# Mutating a nanobody against a Falkowbacteria carbonic anhydrase

The starting design was a 116-residue nanobody that sat with all three CDRs against a carbonic anhydrase from Candidatus Falkowbacteria, covering a patch of helix, strand and loop.

Target sequence: MSHTCNSLLLTCIDFRFNEAIRDWAKEQGLIKDFDLVSLAGAQKNFLDEDTKSVALKQLEISSRLHGIKTVLLVAHQDCGAYGGSKAFASWDEEKAKYAEDLEKAESLIKERFSILAVRKLILTFDANMNVELKEILKP

Starting nanobody: EVKLVESGGGLVQPGGSLRLSCAASGSTSGLNIMGWYRQTPGKQRDLVADITKGGFALYGDSVKGRFTISRDNTKNTVYLQMNSLKPEDTAVYYCYGRVINEGDYWGQGTQVTVSS

Folding the sequences together gives this model.
Amino acid sequence: MSHTCNSLLLTCIDFRFNEAIRDWAKEQGLIKDFDLVSLAGAQKNFLDEDTKSVALKQLEISSRLHGIKTVLLVAHQDCGAYGGSKAFASWDEEKAKYAEDLEKAESLIKERFSILAVRKLILTFDANMNVELKEILKP
Amino acid sequence: EVKLVESGGGLVQPGGSLRLSCAASGSTSGLNIMGWYRQTPGKQRDLVADITKGGFALYGDSVKGRFTISRDNTKNTVYLQMNSLKPEDTAVYYCYGRVINEGDYWGQGTQVTVSS
């Protein structure tokens, strides 16, 4: 039995999104093929000196021990580590901040781990308050 | 055990197109990721694109917008449509497959050469 997995999925501790993450991973065939890292603020942990070494260490461990090829960075709407949606004038401004921080995190990861691919994803609420997970593109 | 067989490589002029195919055979249950890597002499294999069983595609930065990966799960076949080819796309292209609990599988490689 192989002791390797394809990906490390890094997400926030926010309890509202756990089911959507698992369901998405199942749909992609990634169950039993990703390491899970759950840290408050998700991508923000790469940008804060208090947490940066811990976040990078998880990538080192998963790369060395499990041979990961891809990091899935998952932001989410209404993130408490950013002050929630109320801390922004609009959803567009909130999303832009997450996209910016995801890009900075990606740059840091690629600098330290040049062989890792990075996917930038976001969990959002649709019109019916169902949770969606999709790729985030910087405008 | 999985066996990956590539086809579609060759010589093409800059700006041209090629379509690569890779068929998987053998114990393909659990073949949840398929894709393409490429390698030039003296460098590590670089991700070109991969795609999950659910259709979630990932592209390397240098090929995004020019290449399209797709997958037929009923045939266990992955395709790479390469458009707007550049001389820097010249490489050996390897089919990649990942099987849960078995690990990574690689094809033999097919040469793509972009030159006038």
């Amino acid at each position: 039995m192989s002791h390797t997995c394809n990906s490390l999925l890094l997400t926030c501790i926010d309890f509202r999104f756990n089911e959507a993450i698992r369901d998405w991973a199942k749909e992609q065939g990634l169950i039993k093929d990703f390491d899970l890292v759950s840290l408050a603020g998700a991508q923000k942990n790469f940008l804060d000196e208090d947490t940066k070494s811990v976040a990078l260490k998880q990538l080192e461990i998963s790369s060395r021990l499990h041979g990961i090829k891809t990091v899935l960075l998952v932001a989410h709407q209404d993130c408490g580590a950013y002050g929630g949606s109320k801390a922004f004038a609009s959803w567009d401004e909130e999303k832009a901040k997450y996209a910016e921080d995801l890009e900075k995190a990606e740059s840091l990861i690629k600098e330290r781990f040049s062989i890792l691919a990075v996917r930038k994803l976001i969990l959002t609420f649709d019109a019916n308050m169902n949770v969606e997970l999709k790729e985030i593109l910087k405008p | 055990e999985v066996k990956l067989v590539e086809s579609g490589g060759g010589l093409v002029q800059p700006g041209g197109s090629l379509r690569l195919s890779c068929a998987a055979s053998g114990s393909t249950s659990g073949l949840n990721i398929m894709g393409w890597y490429r390698q030039t002499p003296g460098k590590q294999r670089d991700l070109v694109a991969d795609i999950t069983k659910g259709g979630f595609a990932l592209y390397g930065d240098s090929v995004k917008g020019r290449f399209t990966i797709s997958r037929d799960n009923t045939k266990n076949t992955v395709y790479l449509q390469m458009n707007s080819l550049k001389p820097e796309d010249t490489a050996v292209y390897y089919c990649y497959g990942r099987v849960i609990n078995e690990g990574d599988y690689w094809g033999q490689g097919t040469q793509v050469t972009v030159s006038s």

None of these nanobodies was made or assayed, so both structures and outcomes are predictions. Numbering is sequential along each chain and follows no antibody scheme.

In CDR2, Phe56 lay against the target's Trp24, Arg119 and Leu121, and Thr52 hydrogen-bonded to target Gln28. CDR1 placed Asn32 on target Gly29 and Ile33 against target Asn6 and Leu30. From CDR3, Arg98 hydrogen-bonded to target Thr4 and formed a salt bridge with target Asp33. Further salt bridges joined the nanobody's Asp61 and Asp104 to the target's Lys110 and Lys69, respectively.

Each mutant was built from, and compared with, the best design so far, called the parent.

## Ala57 to Glu and Leu58 to Val

Changing Ala57 to Glu and Leu58 to Val in CDR2 gave a predicted gain. Position 57 kept its backbone hydrogen bond to target Arg119, and valine rested on that arginine as leucine had. Phe56 now also reached target Leu72, and the nanobody's Tyr37 met target Lys69, suggesting a closer fit. Both mutations were carried forward.

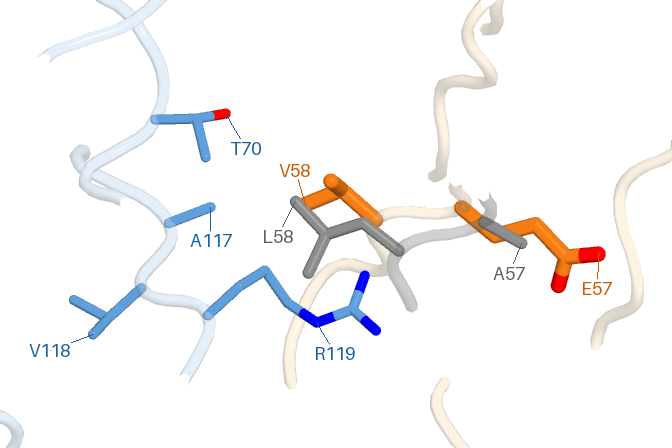
Ala57 to Glu and Leu58 to Val, with old side chains in gray, new ones in orange, and target Thr70, Ala117, Val118 and Arg119 in blue. These views use one predicted model apiece and draw its polar contacts as dashes; the text counts only contacts that most of the models share.

## Glu102 to Asp and Gly103 to Glu

With Glu102 to Asp and Gly103 to Glu in CDR3, the modelled interface deteriorated, and the parent was kept. The original residues had grazed the target around Ser2 and Thr4, whereas neither replacement held a steady contact. Arg98 also stopped packing against target Thr4, perhaps because the loop shifted.

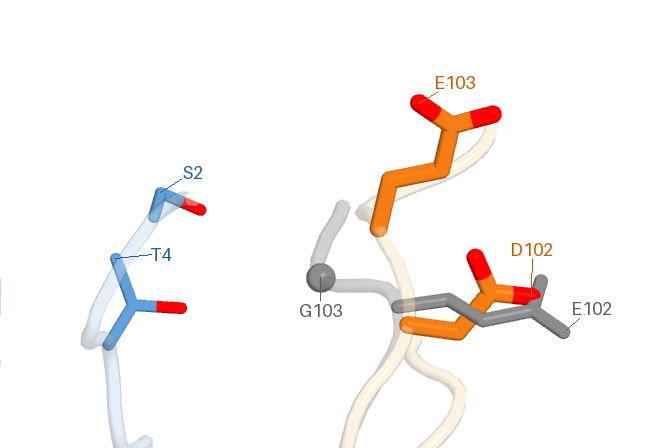
Glu102 to Asp and Gly103 to Glu, with target Ser2 and Thr4.

## Phe56 to Glu

Mutating Phe56 to Glu caused a large predicted loss. The ring had nestled among target Trp24, Gln28, Leu72, Arg119 and Leu121, and without it the nanobody could not be placed reliably. A carboxylate is costly to remove from water and was probably a poor match for this largely nonpolar surface.

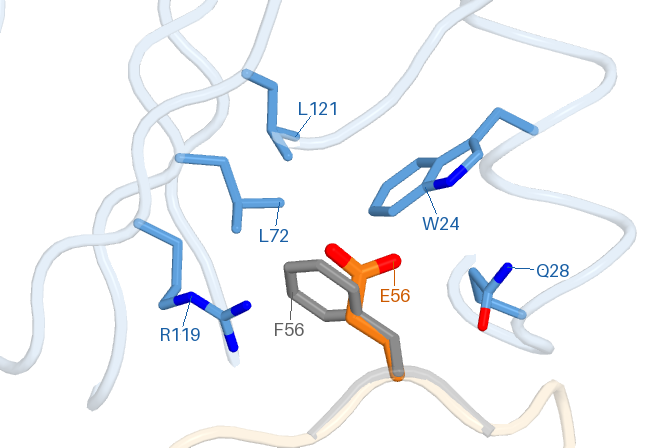
Phe56 to Glu, overlaid on the parent's pose, with target Trp24, Gln28, Leu72, Arg119 and Leu121.

## Glu57 to Leu and Gly103 to Ala

The modelled interface deteriorated sharply when Glu57 to Leu was paired with Gly103 to Ala. Leucine preserved the backbone bond to target Arg119, alanine lost glycine's glancing contacts with target Ser2 and Thr4, and Ile100 picked up target Lys32. These small differences do not explain so large an effect.

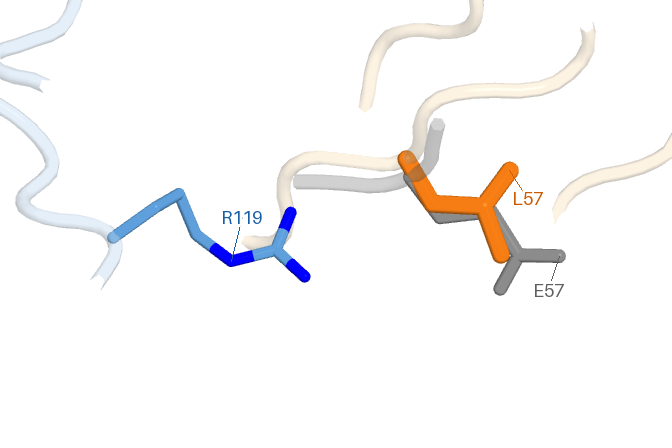
Glu57 to Leu, with target Arg119.

## Lys53 to Arg

Lys53 to Arg, in CDR2, improved the modelled interface and became part of the parent. Arginine kept the positive charge and, like lysine, only brushed target Gln28. Over in CDR3, Ile100 gained packing against target Lys32 while Arg98 lost its packing against target Thr4. The contacts offer no clear reason for the gain.

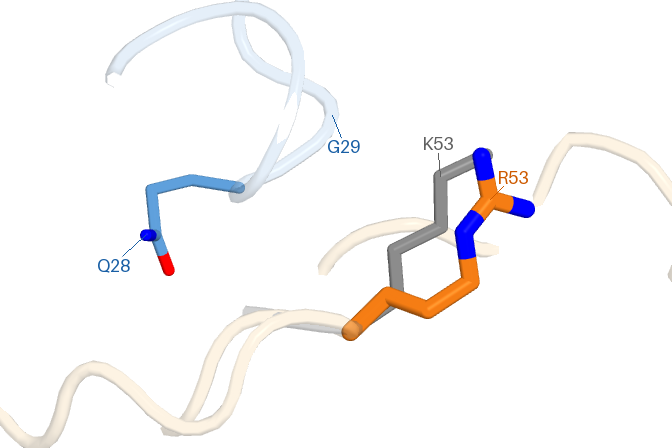
Lys53 to Arg, with target Gln28 and Gly29.

## Gly54 to Lys

A large predicted loss followed from Gly54 to Lys in CDR2. Glycine had scarcely touched target Glu27 and Gln28; lysine lay against both and against Gly29. However, Thr52 lost its packing on target Gln28 and moved its hydrogen bond to that residue's backbone, while Asn32 stopped packing against target Gly29. The added side chain seems to have displaced its neighbours.

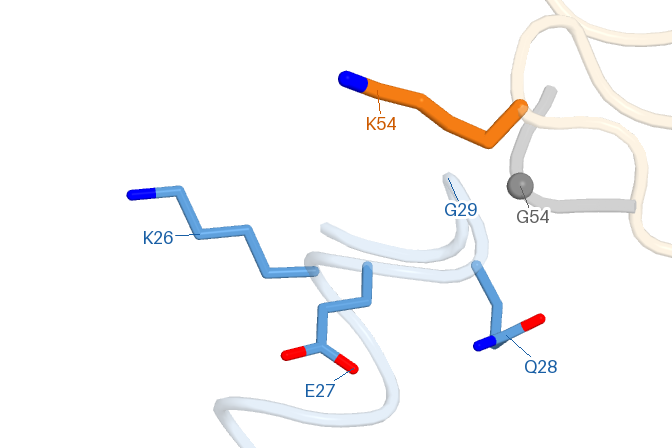
Gly54 to Lys, with target Lys26, Glu27, Gln28 and Gly29.

## Val58 to Glu and Tyr96 to Glu

Together, Val58 to Glu and Tyr96 to Glu produced a large predicted loss. Valine had rested on target Arg119 and tyrosine, at the base of CDR3, on target Lys69; the mutant had no dependable pose. Acids might look well suited to those basic partners, but any attraction apparently failed to repay the lost packing and the cost of burying charge.

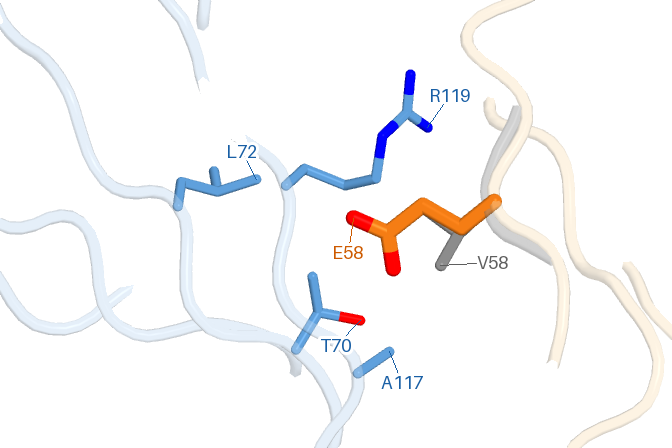
Val58 to Glu, overlaid on the parent's pose, with target Thr70, Leu72, Ala117 and Arg119.

## Arg53 to Gln and Asn101 to Ile

Arg53 to Gln with Asn101 to Ile made the modelled interface much worse. Gln53 settled against target Gly29, and the light contact at position 101 moved from target Met1 and Ser2 to Lys32. The nanobody's Asn32 gained a hydrogen bond to target Asp33, but Ile100 left target Lys32. Either the lost charge or a rearranged CDR3 could have been responsible.

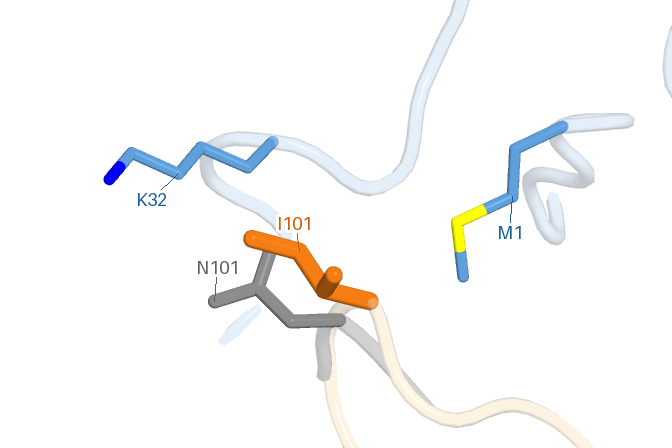
Asn101 to Ile, with target Met1 and Lys32.

## Gly54 to Lys and Phe56 to Asn

Combining Gly54 to Lys with Phe56 to Asn led to a large predicted loss. No convincing pose remained once the glycine near target Glu27 and the ring against target Trp24 were both gone. Asparagine is probably too small and polar to replace that ring, although the lysine had already been damaging alone.

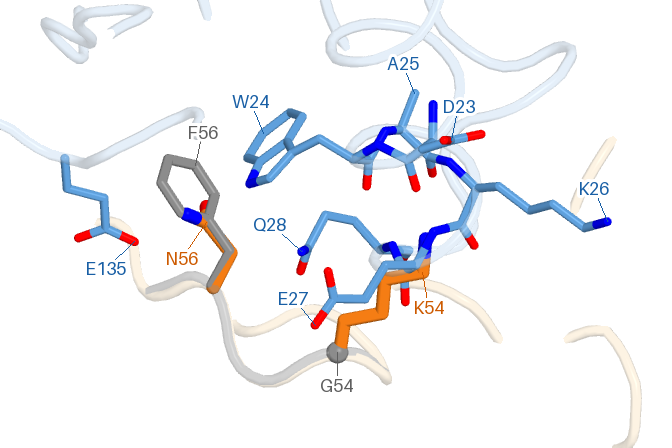
Gly54 to Lys and Phe56 to Asn, overlaid on the parent's pose, with target Asp23 through Gln28 and Glu135.

## Val58 to Leu

Reverting Val58 to Leu gave a predicted loss. Leucine still lay on target Arg119, but Phe56 lost its contact with target Leu72 and its backbone hydrogen bond to target Gln28, and Tyr37 left target Lys69. This mutant isolated position 58 and supported a role for valine in the earlier gain, plausibly because a shorter side chain let Phe56 seat more fully.

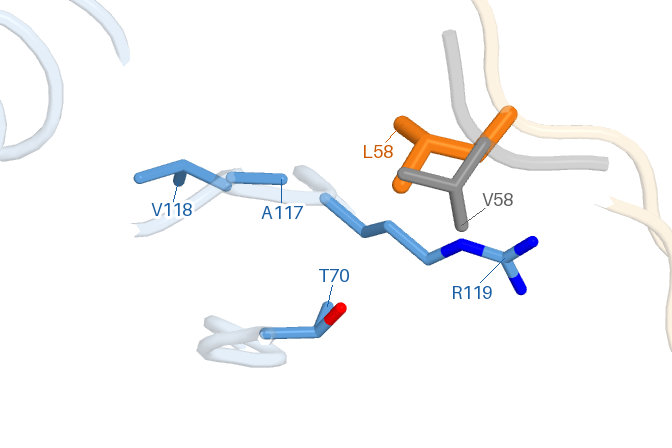
Val58 to Leu, with target Thr70, Ala117, Val118 and Arg119.

## Tyr96 to Arg and Ile100 to Thr

The modelled interface improved with Tyr96 to Arg and Ile100 to Thr, and both CDR3 mutations passed into the parent. Position 96 traded packing on target Lys69 for a hydrogen bond to target Asn6. Threonine kept isoleucine's contact with target Lys32 but not with Asp33.

Ile33 and Arg98 regained packing against target Leu30 and Asn6, respectively, while Tyr37 and Asp104 both let go of target Lys69. A better fit around Asn6 may have outweighed the lost salt bridge, though neither mutation can be credited alone.

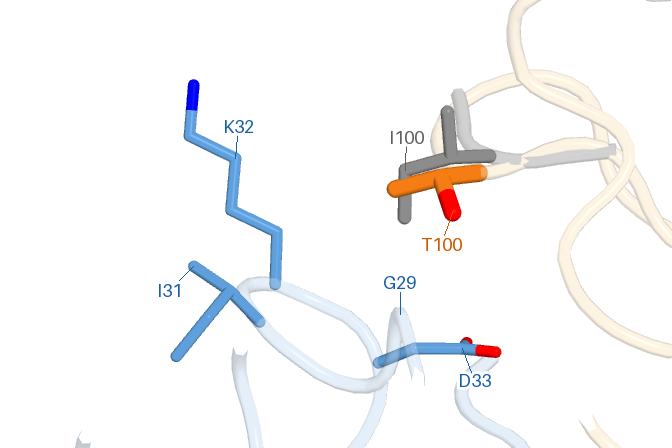
Ile100 to Thr, with target Gly29, Ile31, Lys32 and Asp33.

## Gly54 to Leu and Gly55 to Leu

Introducing Gly54 to Leu and Gly55 to Leu brought a large predicted loss. The glycines had skimmed the target helix at Glu27 and Gln28, and the mutant found no reliable placement. This CDR2 turn may lack room for leucines, or may need backbone angles that glycine adopts more easily.

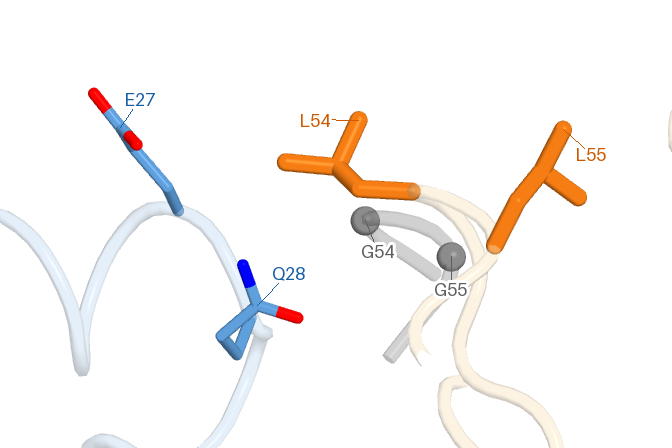
Gly54 to Leu and Gly55 to Leu, with target Glu27 and Gln28.

## Ile33 to Val and Val58 to Leu

Ile33 to Val in CDR1, together with Val58 to Leu, made the modelled interface deteriorate markedly. One carbon shorter, Val33 hardly reached target Asn6 and Leu30. Leu58 kept target Arg119 but exchanged Thr70 for Ala117, and Phe56 again lost target Leu72. Relief of a like-charge approach between Lys64 and target Lys110 did not compensate. Leucine alone had cost less in an earlier parent, so shortening Ile33 probably added to the damage.

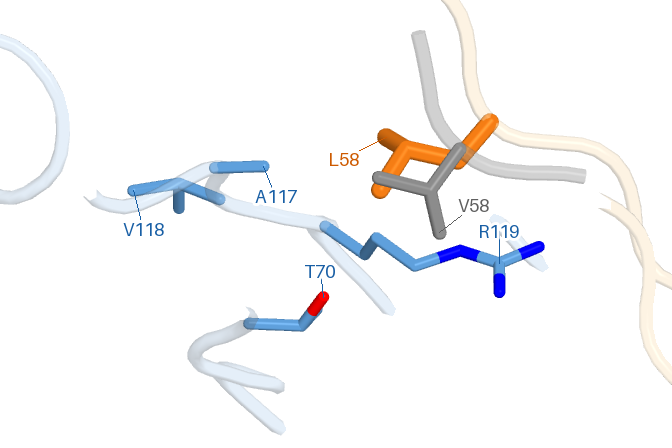
Val58 to Leu, with target Thr70, Ala117, Val118 and Arg119.

## Arg96 to Glu and Arg98 to Leu

For Arg96 to Glu with Arg98 to Leu, the predicted loss was large. The arginines had supplied hydrogen bonds to target Asn6 and Thr4 and the salt bridge to target Asp33, and no trustworthy pose survived their removal. Leucine's side chain cannot make those bonds, and glutamate may have been repelled by the aspartate.

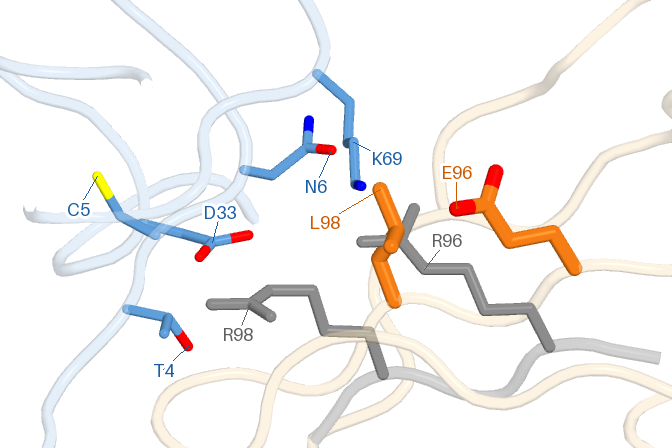
Arg96 to Glu and Arg98 to Leu, with target Thr4, Cys5, Asn6, Asp33 and Lys69.

## Thr52 to Val and Phe56 to Tyr

The mutant carrying Thr52 to Val and Phe56 to Tyr showed a large predicted loss. Valine touched target Gln28 and Leu30 but lacked the hydroxyl for threonine's hydrogen bond to Gln28. Tyrosine kept most of the ring's contacts but lost target Leu121, and Ile33 came away from target Leu30. Removing one hydroxyl, adding the other, or both could have mattered.

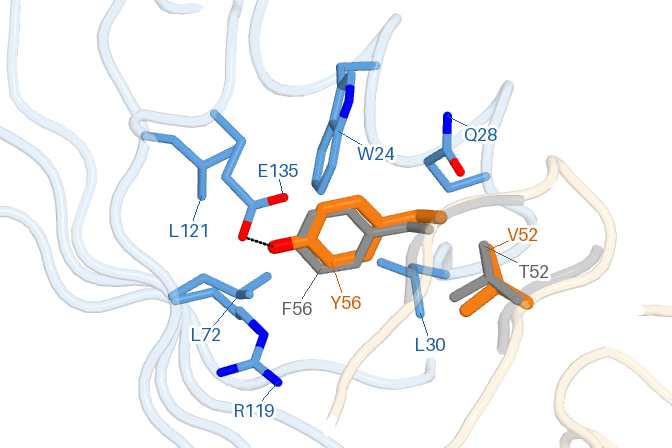
Thr52 to Val and Phe56 to Tyr, with target Trp24, Gln28, Leu30, Leu72, Arg119 and Leu121.

## Asp50 to Asn and Gly54 to Thr

With Asp50 to Asn and Gly54 to Thr in CDR2, the modelled interface deteriorated severely. Asp50 had only grazed target Asn6, as Gly54 had the helix, yet the mutant could not be positioned with confidence. The result fitted the other replacements of Gly54, although losing the aspartate's charge may also have contributed.

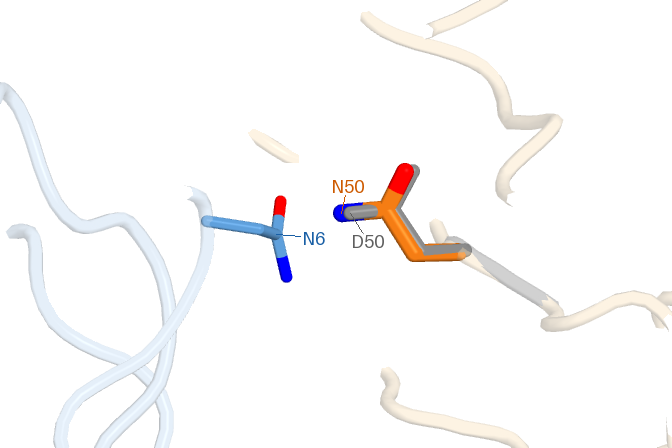
Asp50 to Asn, overlaid on the parent's pose, with target Asn6.

## The best design and what the target favors

The best design carried Lys53 to Arg, Ala57 to Glu, Leu58 to Val, Tyr96 to Arg and Ile100 to Thr. It showed a large predicted gain over the start and a confidently modelled interface.

Final nanobody: EVKLVESGGGLVQPGGSLRLSCAASGSTSGLNIMGWYRQTPGKQRDLVADITRGGFEVYGDSVKGRFTISRDNTKNTVYLQMNSLKPEDTAVYYCRGRVTNEGDYWGQGTQVTVSS

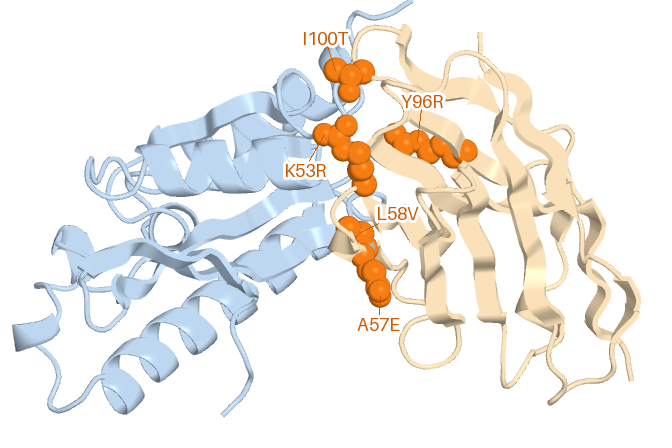
The final complex, with the target in pale blue, the nanobody in pale orange and side chains that differ from the start as orange spheres.

The predictions favored a binder with two anchors. One was Phe56, a nonpolar ring against target Trp24, Leu72, Arg119 and Leu121, supported by a compact valine at 58 and a hydrogen-bonding threonine at 52. The other was polar, with Arg98 engaging target Thr4 and Asp33 and Arg96 bonding to target Asn6. Between them, a full-length isoleucine at 33 reached target Leu30. Arginine was preferred to lysine at 53 for unclear reasons, while Glu57, Arg96 and Thr100 were favored only as members of pairs.

The predictions argued against replacing Gly54, putting a polar residue at 56, lengthening Val58 or removing the CDR3 arginines together. Extra contacts at the rim and acids facing the target's basic residues were no guarantee of a gain; the favored designs kept both anchors seated.